Biochemist: The target is thioredoxin from Clostridia: MSKVVELTKENFEAEVLKAEGLVMVDFWSQKCEPCKALMPSVHELVEKNEGKAKFCSLDTTNNKRLAINQKVLGLPTIAFYKNGEKIAELVKDFAIEDVQAKLNELA

The starting minibinder is: QNLSWEELVNEYRKAMKEYNKLNFGESHEEEIDELFKEEFGISPDEKGSKKQKKAIKKEIKKLKKLIKLSKKNQ

Structure prediction before any mutation:
């Protein structure tokens, strides 16, 4: 069973910014229909790529300040972090194949 | 340039409203004022210090940049 860390305001720094290695963060919200449509594919990607990155999920519905601070430019967003910095992201108009390709590039 | 506290608060609300609509599809005024208080440590209805006015100006500039970038991704 694949592990996805559920992010909060309290754990974001420890789980993402201070993590060693590659971190992939899925930014989504309860009202984002494209986000919800993508979720089964993201879940499957996580299962198939276990160990290639630390996988995290942030529900932005009640965490908008955190999303603003991470410079979220729209939803869905899949962002990649390394050494406390966002090094890549995919925003809105991407397919799961784009996520897989980016993960393969950065991992 | 030398905006009053009320003018700066209104500029912040305008920028936040646009950012929220672009990125979350919605914007609620109560939420914007809560986010203001979370960021600056005082209510928008309270008169802020010179330091807080400077911080608000900086945040407005950041939001306008994010709005511009978000529009390029639409």
């Amino acid at each position: 069973m694949s592990k996805v860390v559920e992010l909060t305001k309290e754990n974001f720094e420890a789980e993402v910014l201070k993590a060693e290695g590659l971190v992939m963060v899925d930014f989504w919200s309860q009202k984002c229909e494209p986000c919800k449509a993508l979720m089964p594919s993201v879940h499957e990607l996580v299962e198939k790529n276990e160990g290639k990155a630390k996988f995290c999920s942030l529900d932005t519905t009640n965490n908008k300040r955190l999303a603003i601070n991470q410079k979220v430019l729209g939803l869905p967003t899949i962002a990649f972090y390394k050494n406390g910095e966002k090094i890549a992201e995919l925003v809105k108009d991407f397919a799961i194949e784009d996520v897989q390709a980016k993960l393969n590039e950065l991992a | 340039q030398n905006l009053s506290w009320e003018e700066l608060v209104n500029e912040y609300r305008k920028a936040m409203k646009e950012y929220n609509k672009l990125n979350f599809g919605e914007s609620h005024e109560e939420e914007i004022d809560e986010l203001f208080k979370e960021e600056f440590g005082i209510s928008p209805d309270e008169k802020g210090s010179k330091k807080q006015k400077k911080a608000i100006k900086k945040e407005i500039k950041k939001l306008k940049k994010l709005i511009k970038l978000s529009k390029k991704n639409q």

Structural biologist: All structures and outcomes here are computed predictions, not measurements.

Biochemist: On the binder, E26 forms a salt bridge with target K31, E31 with target K64 and E59 with target R65, which L35 also touches. Which way does predicted affinity move with E26M+E31P+L35K+E59F?

Structural biologist: Sharply downward, with no reliable binding pose. Losing three salt bridges, putting proline in a helix and bringing lysine near arginine could all contribute.

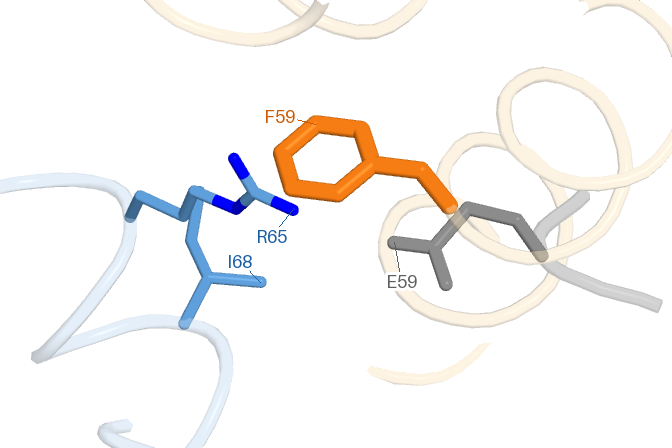
E59F beside target R65 and I68, with the old side chain gray, the new one orange and target residues blue. In every panel, a dashed line is a polar contact in that particular model; the description keeps to bonds found in a majority of the models.

Biochemist: Binder N20 grazes target K64, F24 rests on target K64 and L75, L69 meets target L73, and Q74 brushes target K92. Is N20A+F24M+L69F+Q74K a weaker or stronger partner?

Structural biologist: Weaker, the prediction suggests, and its placement is uncertain. Reshaped hydrophobic contacts or a lysine near target K92 might be responsible.

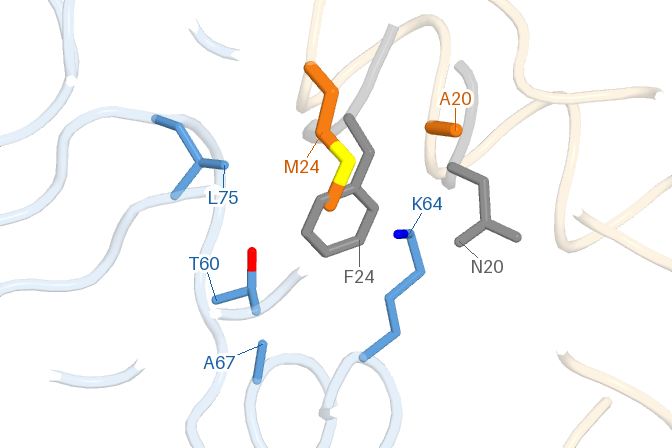
F24M and N20A with target T60, K64, A67 and L75.

Biochemist: A15, in the binder's first helix, makes no steady target contact. Does A15N enhance binding?

Structural biologist: No, predicted binding is about the same. Asparagine also stays clear of the target, which probably explains it, although a few contacts shift elsewhere.

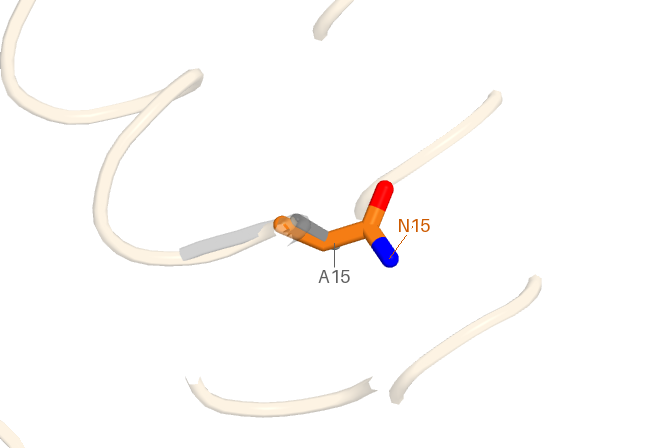
A15N, with no target residue close enough to draw.

Biochemist: E39, in the binder's second helix, packs against target R65 and pairs with its charge. What would you expect from E39D?

Structural biologist: Expect roughly unchanged binding. The shorter aspartate loses the packing but keeps the salt bridge, so charge seems to matter more than length here.

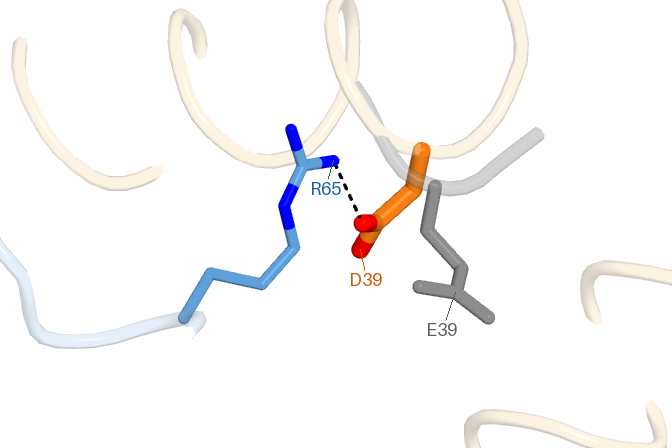
E39D with target R65.

Biochemist: Binder E26 pairs with target K31, L66 lies against target K71 and L73, S70 hydrogen-bonds to that leucine's backbone, and Q74 skims target K92. What is the net effect of E26D+L66F+S70V+Q74Y?

Structural biologist: A large predicted loss, with no dependable pose. Valine lacks serine's hydrogen-bonding hydroxyl and phenylalanine may crowd the target, but no single edit can be blamed.

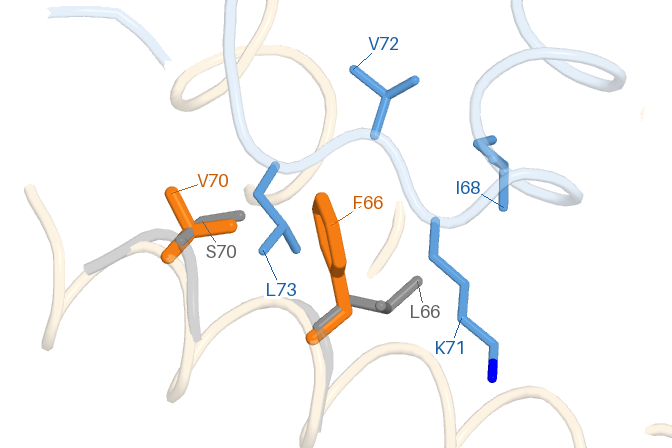
L66F and S70V laid onto the earlier design's pose, with target I68, K71, V72 and L73.

Biochemist: Take binder L66 alone, on the third helix against target K71 and L73. Would you tag L66V better, worse or a tie?

Structural biologist: Worse, by prediction, and the complex becomes uncertain. Valine is shorter and less comfortable in a helix, so it may fail to fill leucine's space.

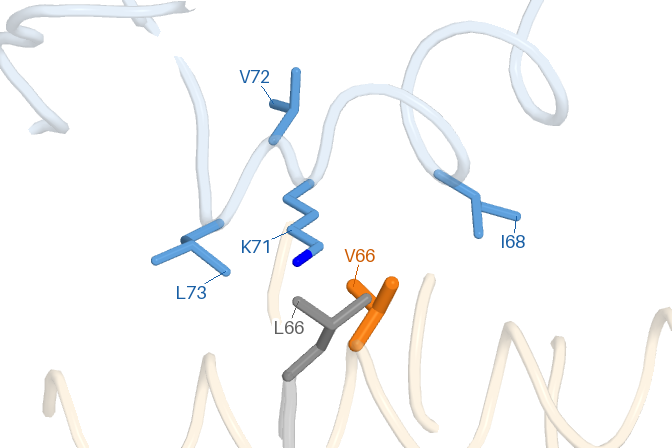
L66V with target I68, K71, V72 and L73.

Biochemist: N20, on the binder's first helix, only just reaches target K64. Where does affinity go with N20S?

Structural biologist: Nowhere much; computed affinity stays put. Serine makes no steady contact, suggesting that asparagine's light touch contributes little.

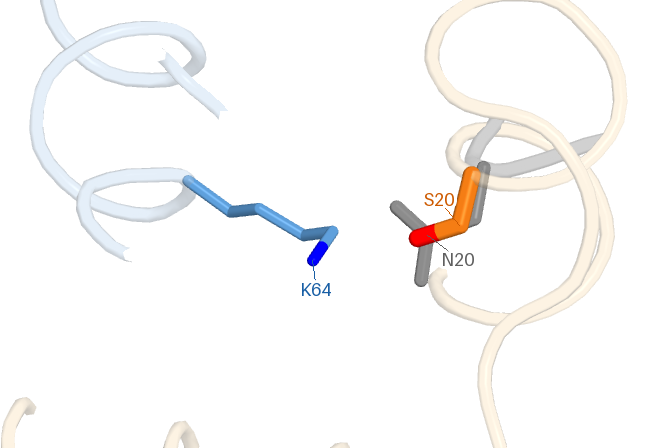
N20S with target K64.

Biochemist: Binder Y19 leans on target I68 and hydrogen-bonds to the backbone of target V72. F24 covers target K64 and L75, while L35 and E59 engage target R65. Does Y19E+F24E+L35S+E59Q make a weaker or stronger partner?

Structural biologist: Far weaker in the prediction, with no settled pose. Stripping away two aromatic rings, a leucine and a salt bridge plausibly removes too much. Extra negative charge doesn't appear to compensate.

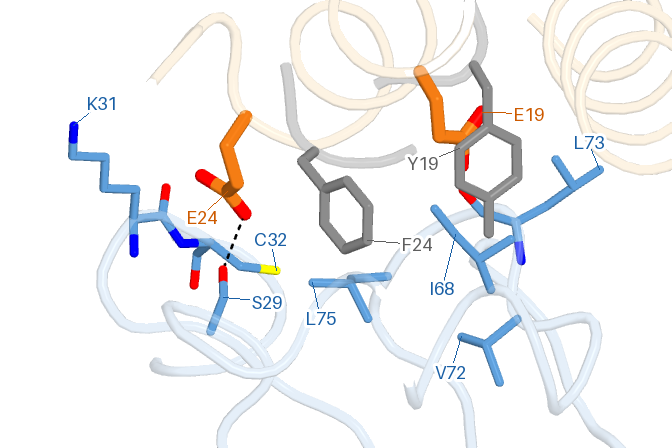
F24E and Y19E near target S29, K31, I68, V72, L73 and L75.

Biochemist: L35, in the binder's second helix, sits against target R65. Does L35V improve binding?

Structural biologist: No, it reduces predicted binding and leaves the pose in doubt. Arginine's stem offers a nonpolar surface that leucine may reach more easily, and valine may also weaken the helix.

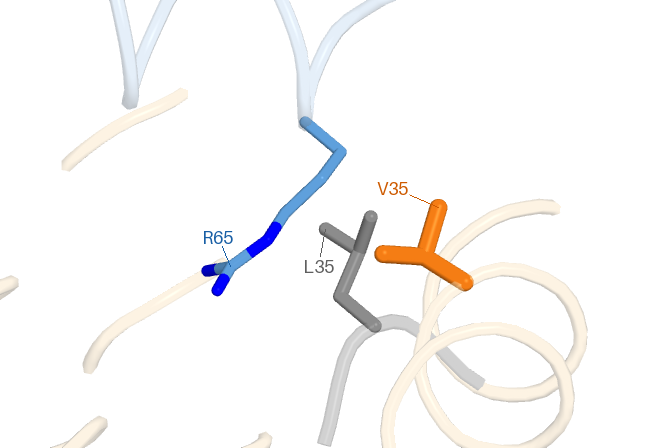
L35V with target R65.

Biochemist: Binder E38, on the same helix, has only glancing contact with target K9 and R65. What should we expect from E38Y?

Structural biologist: Expect much weaker binding, with no trustworthy pose. Such light contacts don't readily explain that. Perhaps the negative charge matters near two basic residues, or the ring is too bulky.

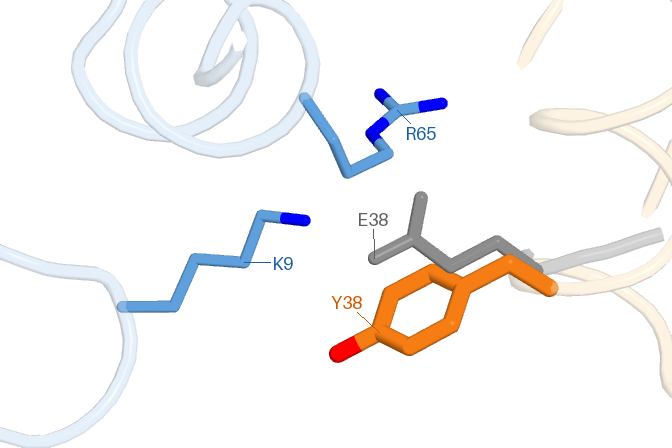
E38Y laid onto the earlier design's pose, with target K9 and R65.

Biochemist: Back to binder N20, at the fringe of target K64. What is the net effect of N20L?

Structural biologist: A net gain in predicted binding, so this mutant becomes the working design. Leucine packs against target K64, probably along its hydrocarbon stem, a contact that asparagine and serine hardly offer. Elsewhere, binder L35 gains a backbone hydrogen bond to target R65, and binder K62 no longer sits near that like charge.

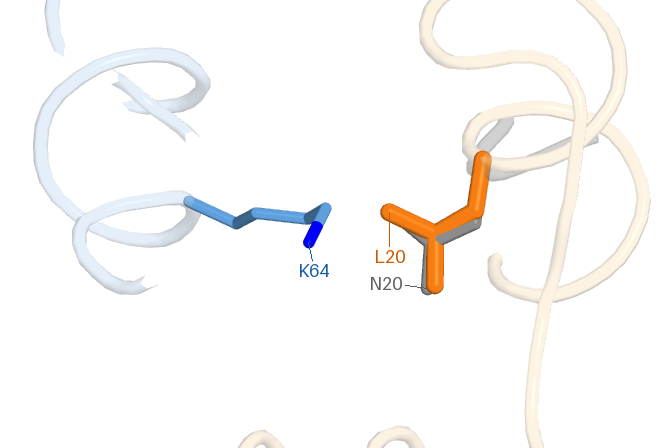
N20L with target K64.

Biochemist: Binder L20 and E31 now both touch target K64, E31 with a salt bridge. L69 contacts target L73, and S70 bonds to its backbone. Against the working design, is L20I+E31D+L69G+S70G better, worse or a tie?

Structural biologist: Far worse, as modelled, with no convincing pose. Adjacent glycines remove side-chain contacts and may fray the third helix, though the edits around target K64 could also hurt.

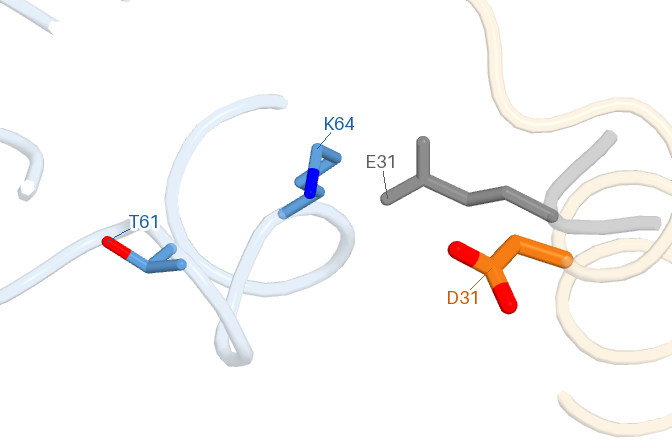
E31D with target T61 and K64.

Biochemist: Binder L69, late in the third helix, rests on target L73. Which direction does affinity take with L69M alone?

Structural biologist: Predicted affinity holds roughly level, so leucine stays. Methionine keeps the contact, apparently serving as an equivalent hydrophobic partner.

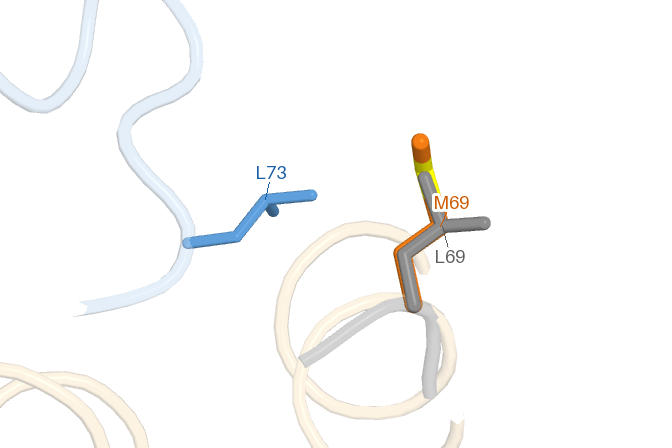
L69M with target L73.

Biochemist: N23, in the binder's first helix, touches target L73 and G74 and hydrogen-bonds to the glycine's backbone. Is N23L a weaker or stronger partner?

Structural biologist: Stronger, the model suggests, and it becomes the working design. Leucine gives up the hydrogen bond but packs across target V72, L73 and G74. Nonpolar coverage of this loop seems worth more than that bond, though contacts also shift elsewhere.

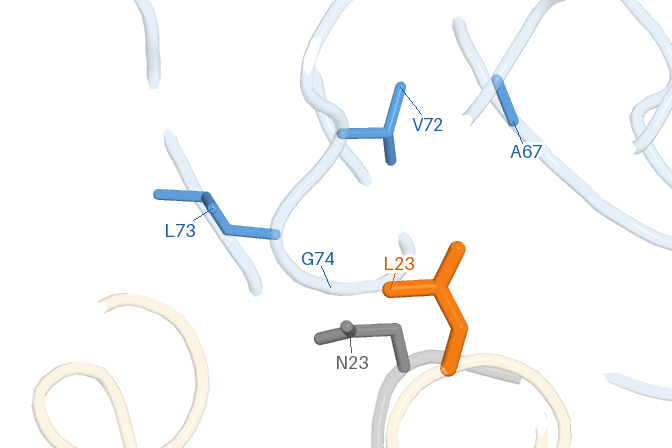
N23L with target A67, V72, L73 and G74.

Biochemist: Binder K21 has no steady contact, L23 spans target V72 to G74, F24 meets target S29, T60, K64 and L75, and E26 pairs with target K31. Does K21E+L23V+F24L+E26D enhance binding?

Structural biologist: Yes, it enhances predicted binding, and all four edits join the working design. V23 keeps target V72 and L73, L24 fits against target K64, A67 and L75, and D26 forms salt bridges with both target K31 and K64. E21 still makes no steady contact. Snugger packing and the extra salt bridge may help, but the credit can't be divided. E26D also appears in an earlier losing mutant, so the company an edit keeps matters.

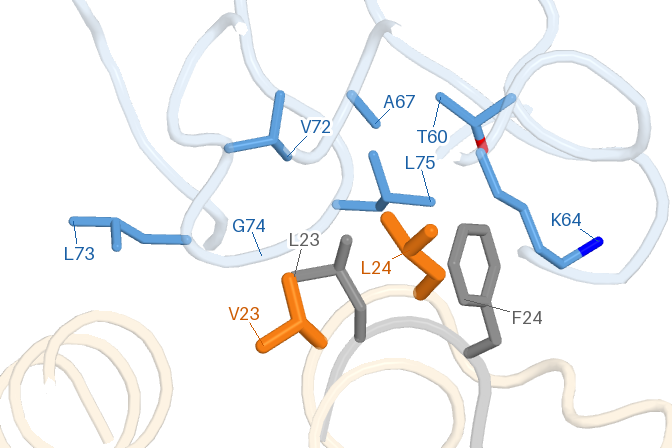
F24L and L23V with target T60, K64, A67, V72, L73, G74 and L75.

Biochemist: Binder L24 nestles against target K64, A67 and L75, while E31, E38 and E39 pair with target K64, K9 and R65 respectively. What would you expect from L24E+E31Y+E38D+E39D?

Structural biologist: Expect weaker binding, so the working design stands. E24 gains a hydrogen bond to target T60 and a salt bridge to target K64, but loses leucine's packing. Y31 and D38 make no steady contact, and D26 lets go of target K64. D39 keeps its salt bridge and is neutral alone in the starting design, so the other edits are likelier causes.

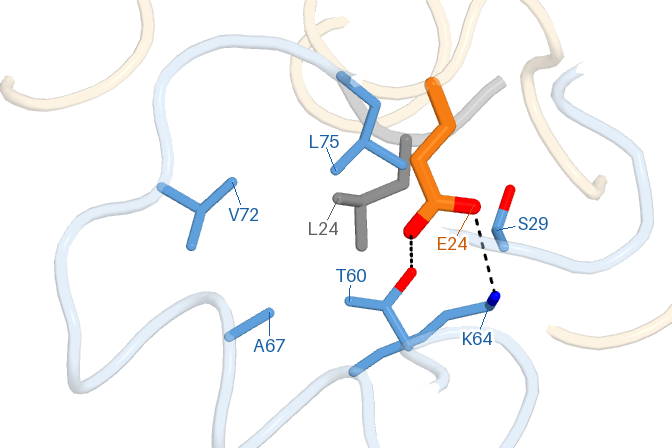
L24E with target S29, T60, K64, A67, V72 and L75.

Biochemist: Which design comes out best overall?

Structural biologist: The one carrying N20L+K21E+N23V+F24L+E26D, predicted to bind far better than the start, with a confidently modelled interface: QNLSWEELVNEYRKAMKEYLELVLGDSHEEEIDELFKEEFGISPDEKGSKKQKKAIKKEIKKLKKLIKLSKKNQ

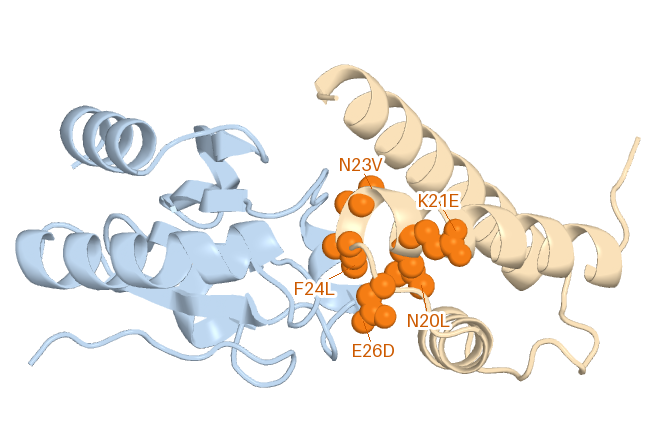
The final complex, with the target pale blue, the binder pale orange and side chains that differ from the start as orange spheres.

Biochemist: What does this target want from a binder?

Structural biologist: The predictions favor hydrophobic packing flanked by acidic side chains. Binder M16, Y19 and L63 cover target I68, while V23, L66 and L69 cover the target's K71 to L73 loop. Y19 and S70 hydrogen-bond to that loop's backbone, though neither is tested alone. Nonpolar residues suit binder positions 20, 23 and 24, with leucine at 20 against target K64 and leucine at 24 reaching target A67 and L75. Position 69 accepts leucine or methionine.

Around that core, binder D26 and E31 pair with target K64, D26 also with target K31, E38 with target K9, and E39 and E59 with target R65. Either acid seems to serve at 39.

The predictions argue against valine in place of leucine at binder positions 35 and 66, and against tyrosine at 38. Less certainly, because the evidence comes from combined edits, they also disfavor charges replacing core hydrophobic residues, the removal of several salt bridges, and proline or glycine in the contacting helices.